Biochemist: The target is the Vivid PAS protein VVD from Drepanopeziza brunnea f. sp. 'multigermtubi': MNGYPSENQQRNLQQPFFEMQDAAAAGGQYGGDSNIFSQIKDLYAPSGIDVLNILLAVKCRPNPQIDIGNIDSGVALVLCDADDLDNPIVYCSEPFMSLTGYDSADIIGKNCRFLQHPPGQKCADRDIISTNSAARRKVKHNNLHGMESQTRFVNFRIDGSRFNNILTLIPVHWEGRNYIVGLQADEGRIYR

The starting minibinder is: GFTERQYFRIFQEFNNTPEYKALSPADQEKVDRKQRELARKGAAGEIDLIDAAAEIILLIRSLQ

Predicted structure:
Amino acid sequence: MNGYPSENQQRNLQQPFFEMQDAAAAGGQYGGDSNIFSQIKDLYAPSGIDVLNILLAVKCRPNPQIDIGNIDSGVALVLCDADDLDNPIVYCSEPFMSLTGYDSADIIGKNCRFLQHPPGQKCADRDIISTNSAARRKVKHNNLHGMESQTRFVNFRIDGSRFNNILTLIPVHWEGRNYIVGLQADEGRIYR
Amino acid sequence: GFTERQYFRIFQEFNNTPEYKALSPADQEKVDRKQRELARKGAAGEIDLIDAAAEIILLIRSLQ
Repeated sequence: MNGYPSENQQRNLQQPFFEMQDAAAAGGQYGGDSNIFSQIKDLYAPSGIDVLNILLAVKCRPNPQIDIGNIDSGVALVLCDADDLDNPIVYCSEPFMSLTGYDSADIIGKNCRFLQHPPGQKCADRDIISTNSAARRKVKHNNLHGMESQTRFVNFRIDGSRFNNILTLIPVHWEGRNYIVGLQADEGRIYR
Repeated sequence: GFTERQYFRIFQEFNNTPEYKALSPADQEKVDRKQRELARKGAAGEIDLIDAAAEIILLIRSLQ
């Protein structure tokens, strides 16, 4: 996420370059009707974004490359708008805020790369920079090819502590717009 | 969270999809029964909304 092209560059690339078959081309939308949460979607739709149907589309996508398991109340996730400048986060879950220590006001509108640095400063550890740079290259490669990715990043919480984030990125096309769902898992908690 | 009745009304929105409408009445009843089961589980905290909705979609697809 850090080191990705500017949003204008990404926006231009995604429209002509995003060659992953969209849901319609890949055999229709994930189980049909795009508007099945009509009664409640406004509760989860900041700025008019249909978060619930996007997450359902991800869960039911026709060619999953990565097993994402359940999308329950314990999952640290973000939704990024891939067609807006610098892929800003437009939604984040409560577990994401608990994992990172940041409040929604600190998270919404930012690119996820902010987690690659301690709060208020730039990471200067050469090994961490090298690890995160390699991870960003893998993510960029997969994103340019419309592929899912699962990559380890070194991230920092608001209190300055670091954790290894097993970050899963799922591109999704929904109603004419490109999004990326980001699922986070603290590696230190996975193997306990 | 939502009550069982609220969950069921949310899940009944699948009945408006072309895929559901194309099912036989017997297969529609299978989906309706699954919706009631998932509404009960959702209200009990045994399954979350997105995972429950995904089960309904997958059942409808399997009956196509």

Structural biologist: All structures and outcomes here are computed predictions, untested by experiment.

Biochemist: If I introduce D51S into the binder, does predicted binding go down?

Structural biologist: Yes, sharply, and no reliable pose emerges. D51, in helix 4, forms a salt bridge with target K59, touches N70 and hydrogen-bonds to the I71 backbone. Short, neutral serine cannot make that bridge, which probably matters.

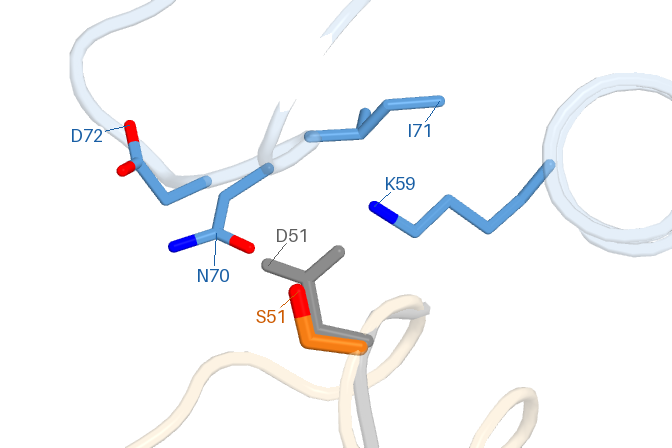
D51S on the earlier pose near K59, N70 and I71, with the old side chain gray, the new orange and target residues blue. Only one of the repeated predictions is pictured each time, with dashes for its possible hydrogen bonds; the discussion ignores those that don't recur across predictions.

Biochemist: Does D51E hurt or help in the model?

Structural biologist: It hurts. Glutamate keeps all those contacts, but the pose shifts. Its extra length may matter even with the charge preserved.

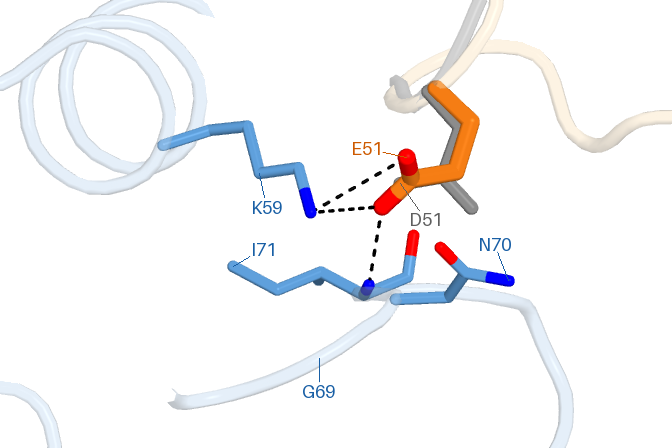
D51E in the new pose, near target K59, N70 and I71.

Biochemist: Do R9K and A54N together reduce predicted affinity?

Structural biologist: Yes, greatly, leaving no dependable pose. R9, in helix 1, only grazes target Q39, while A54, in helix 4, rests against target K59. Asparagine might crowd that spot, but the changes can't be separated.

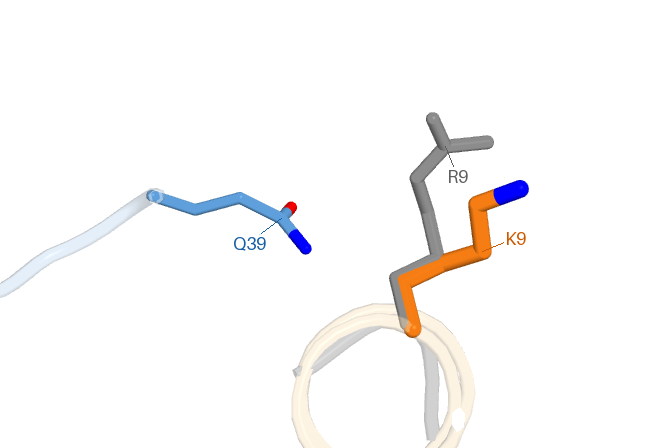
R9K on the earlier pose, near target Q39.

Biochemist: What is the impact of L49Q with A54S on modelled binding strength?

Structural biologist: It falls steeply, and the model cannot place the binder confidently. L49, in helix 4, lies against target F37 and L52, and A54 against K59. Both replacements add polarity to packing positions, so either could be responsible.

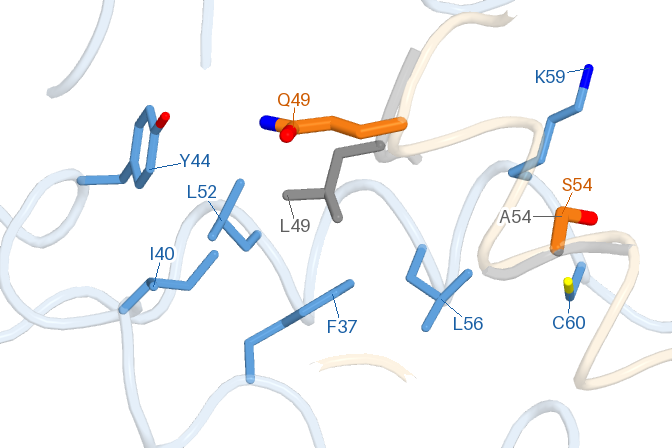
L49Q and A54S on the earlier pose, near target F37, L52 and K59.

Biochemist: How does F14L affect predicted recognition?

Structural biologist: It improves greatly. F14, in helix 1, touches target I36. With leucine the pose shifts: L14 meets target F17 and F18, and binder I10, E13 and A53 also gain F18. The smaller side chain seems to let these aromatic loop residues settle against the binder. This becomes the running best.

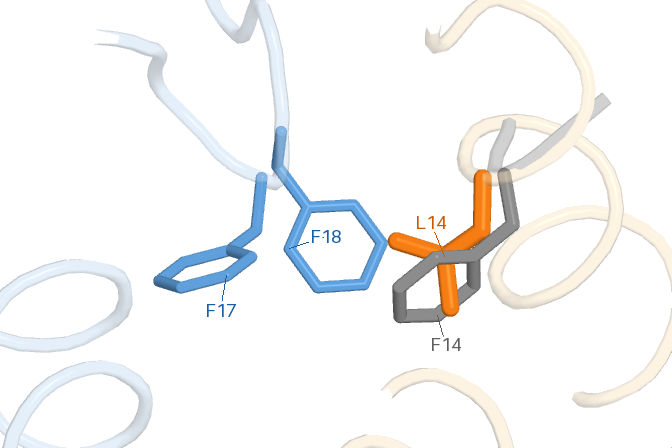
F14L in the new pose, near target F17 and F18.

Biochemist: If I add A53Y to that, does predicted binding drop?

Structural biologist: Yes, substantially. Tyrosine contacts target F18 and L56, as alanine does from this helix 4 position. Binder I57 gains target P16 but loses L56, while L14 loses F18 and I50 loses I71. The rigid ring may push its neighbours away.

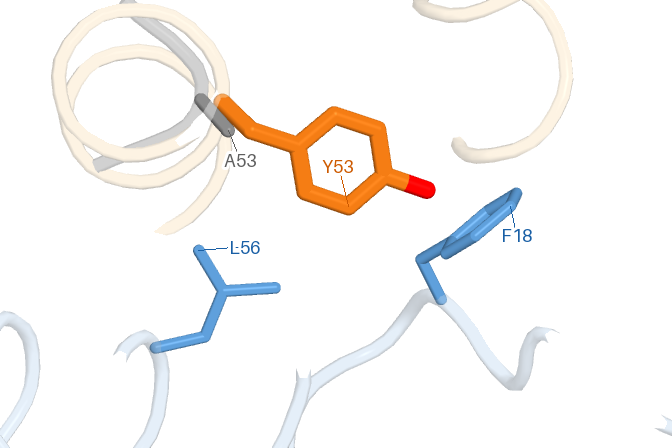
A53Y near target F18 and L56.

Biochemist: Is D51L expected to hurt or help?

Structural biologist: It hurts. The K59 salt bridge and I71 hydrogen bond disappear, and leucine meets target S73, V75 and L77 in a different pose. Nonpolar packing apparently cannot replace that polar anchor.

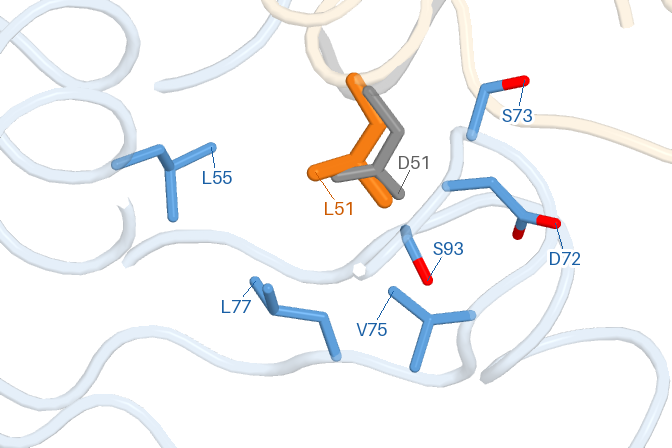
D51L in the new pose, near target S73, V75 and L77.

Biochemist: Does T17W with A53V reduce computed affinity?

Structural biologist: Yes, it does. Binder T17, a loop residue without a stable contact, reaches target F17 as tryptophan, and V53 keeps F18 and L56. However, L14 loses F18 and I50 loses I71. Either change could be disturbing the fit.

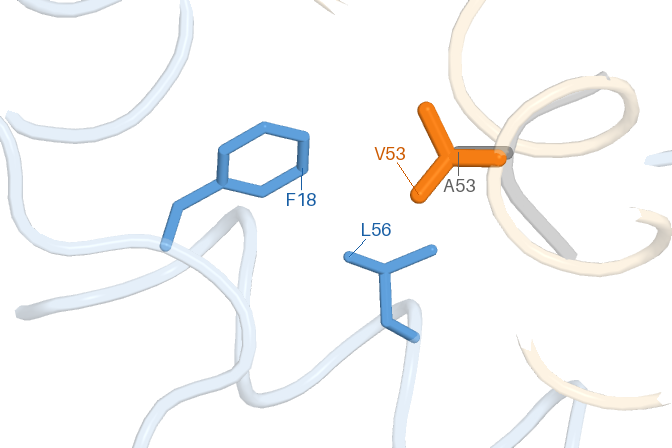
A53V near target F18 and L56.

Biochemist: What do Q6L and A53Q do to predicted binding strength?

Structural biologist: It decreases heavily, with no trustworthy pose. Q6, in helix 1, sits against target I36, and A53 against F18 and L56. A polar amide may suit that greasy pair poorly, though Q6L could contribute.

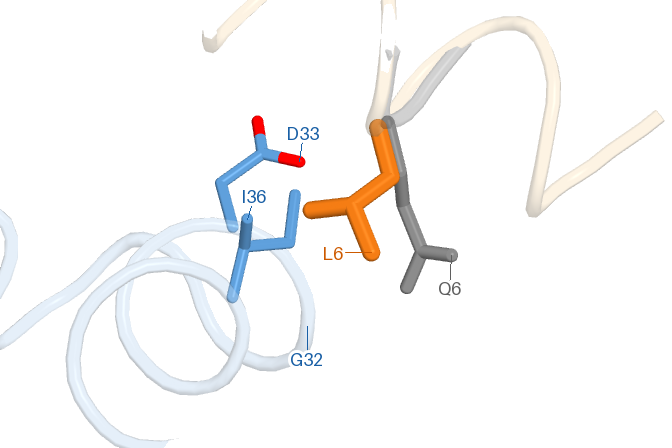
Q6L on the earlier pose, near target D33 and I36.

Biochemist: What about the effect of E13K on modelled recognition?

Structural biologist: It looks essentially the same. Both side chains reach from helix 1 to target F18 and F37, suggesting that packing matters more than charge here. The running best keeps E13.

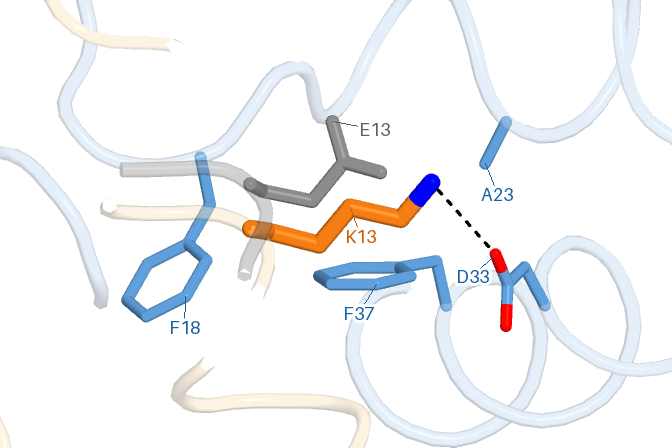
E13K near target F18 and F37.

Biochemist: If I introduce A54L, does predicted binding go down?

Structural biologist: Yes, it plunges, and no convincing pose remains. Alanine's methyl group lies against target K59, the partner of binder D51, and there is probably no room for leucine.

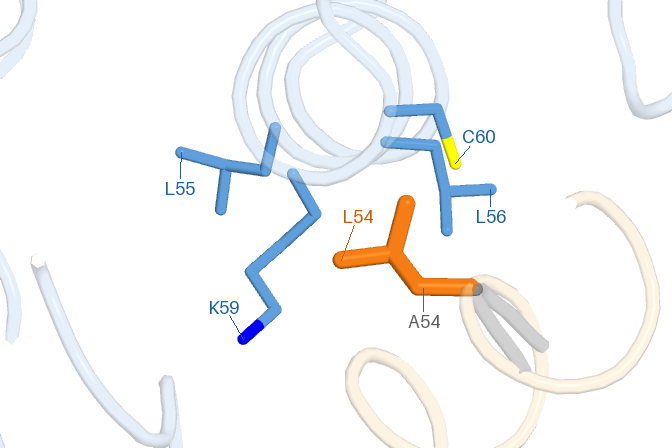
A54L on the earlier pose, near target L56, K59 and C60.

Biochemist: Does E13A with L58E hurt or help in the prediction?

Structural biologist: It hurts badly. A13 still touches target F18 and F37, and position 58, in helix 4, still touches C60. Elsewhere, binder F2 loses target I40 and I50 loses Y44. The new charge at 58 or the shorter side chain at 13 could be the cause.

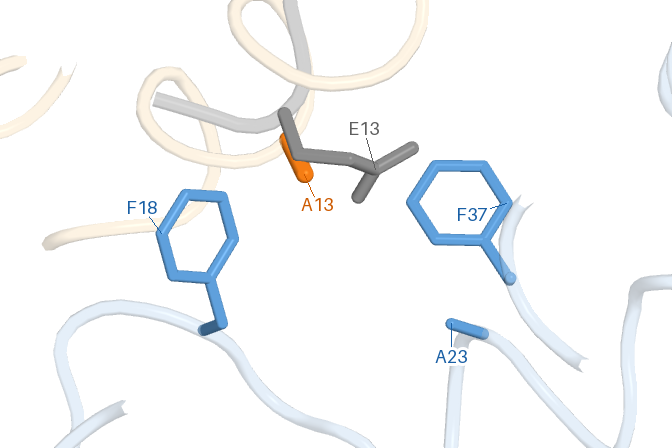
E13A near target F18 and F37.

Biochemist: Do R9A and A53M reduce predicted affinity?

Structural biologist: No, they raise it. Position 9 trades target D33 and F37 for Y30, and M53 keeps F18 and L56. Flexible, nonpolar methionine may fill that space more comfortably than tyrosine, but neither change can take the credit alone. L14 loses F18 here too, so that contact looks dispensable. Both changes join F14L in the running best.

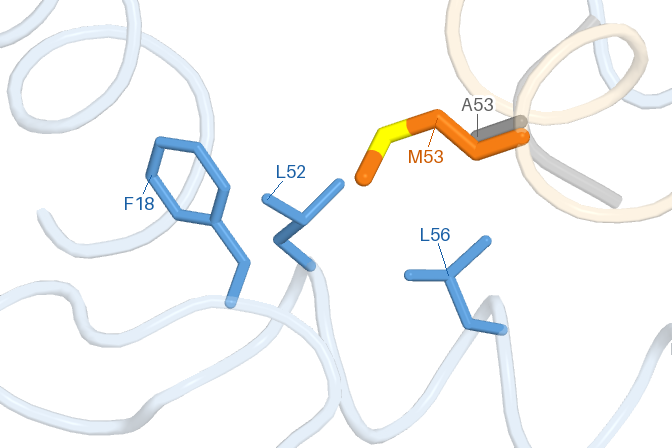
A53M near target F18, L52 and L56.

Biochemist: What is the impact of D48A on expected binding strength?

Structural biologist: It is about unchanged. Alanine at this loop position still touches target D72, shedding both the like-charge pairing with it and a hydrogen bond to the S73 backbone. Those effects may cancel. Binder A9 also loses Y30. D48 stays.

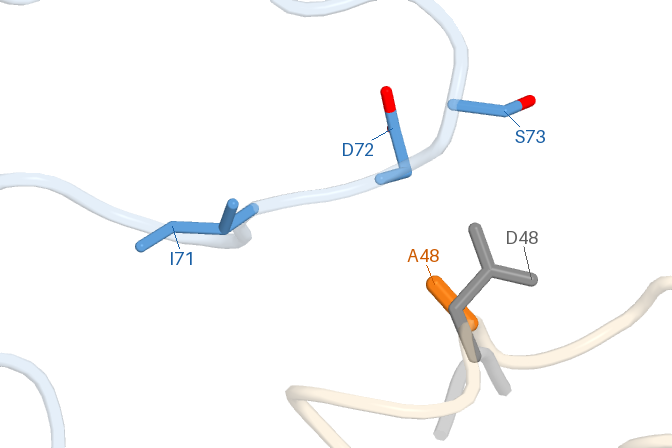
D48A near target D72 and S73.

Biochemist: How does D51I affect predicted recognition?

Structural biologist: It suffers severely. Like leucine, isoleucine gives up K59 and I71 for target S73, V75 and L77 in another pose. Aspartate's charge and short reach both seem to count.

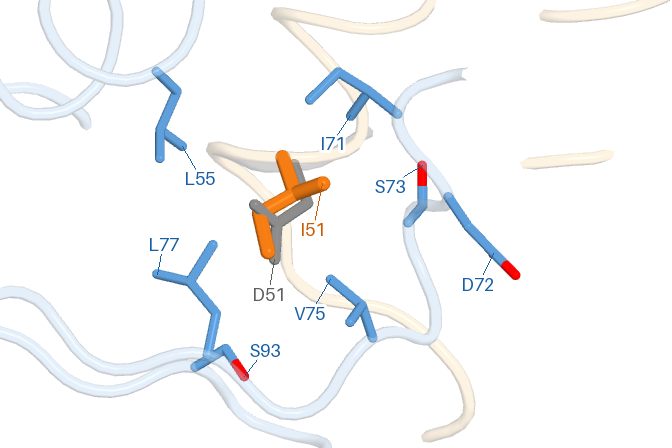
D51I in the new pose, near target S73, V75 and L77.

Biochemist: If I introduce E13V, does modelled binding go down?

Structural biologist: No, it holds steady. Valine keeps target F18 and exchanges F37 for D22 and A23. E13's hydrogen bond to target Y30 goes, but binder Q12 forms one, perhaps compensating. The change is not kept.

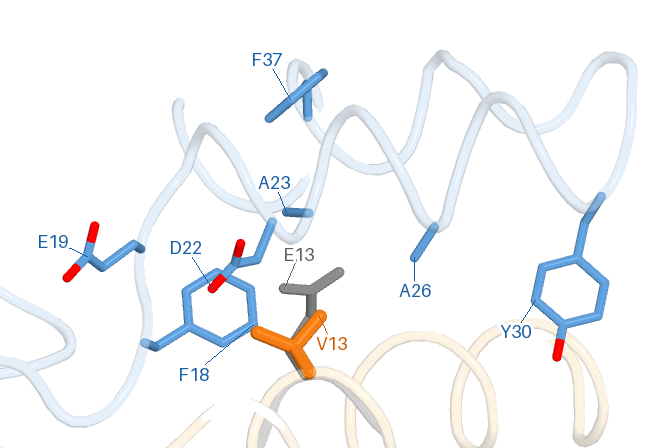
E13V near target F18, D22, A23 and Y30.

Biochemist: Which design is best overall?

Structural biologist: The one carrying R9A, F14L and A53M, predicted to bind far better than the start, with a confidently modelled interface: GFTERQYFAIFQELNNTPEYKALSPADQEKVDRKQRELARKGAAGEIDLIDAMAEIILLIRSLQ

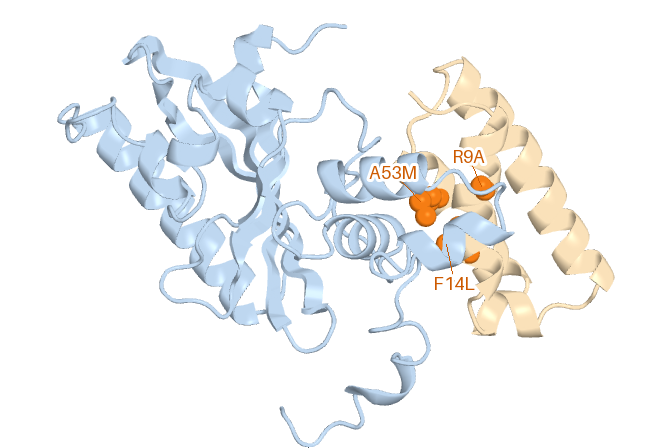
The final complex, with the target pale blue, the binder pale orange and the changed side chains as orange spheres.

Biochemist: So what does this target want from a binder?

Structural biologist: The predictions favor broad nonpolar packing around a precise polar anchor. That anchor is aspartate at binder position 51, pairing with target K59 and the I71 backbone, with small alanine nearby at 54.

In helix 4, binder I50 covers target Y44, L52, L55, L56 and I71, and I57 covers F17, L56 and C60, though neither position is varied. Opposite target F17 and F18, the predictions prefer leucine to phenylalanine at 14, and favor methionine at 53 when paired with alanine at 9. Binder F2 and I10 cover target I36 and I40. Position 13 tolerates lysine or valine, and 48 tolerates alanine.

The predictions argue against replacing D51, even with glutamate, enlarging A54 or putting tyrosine at 53. Polar replacements at 49, 53 and 58 also look risky, although that evidence comes only from paired changes.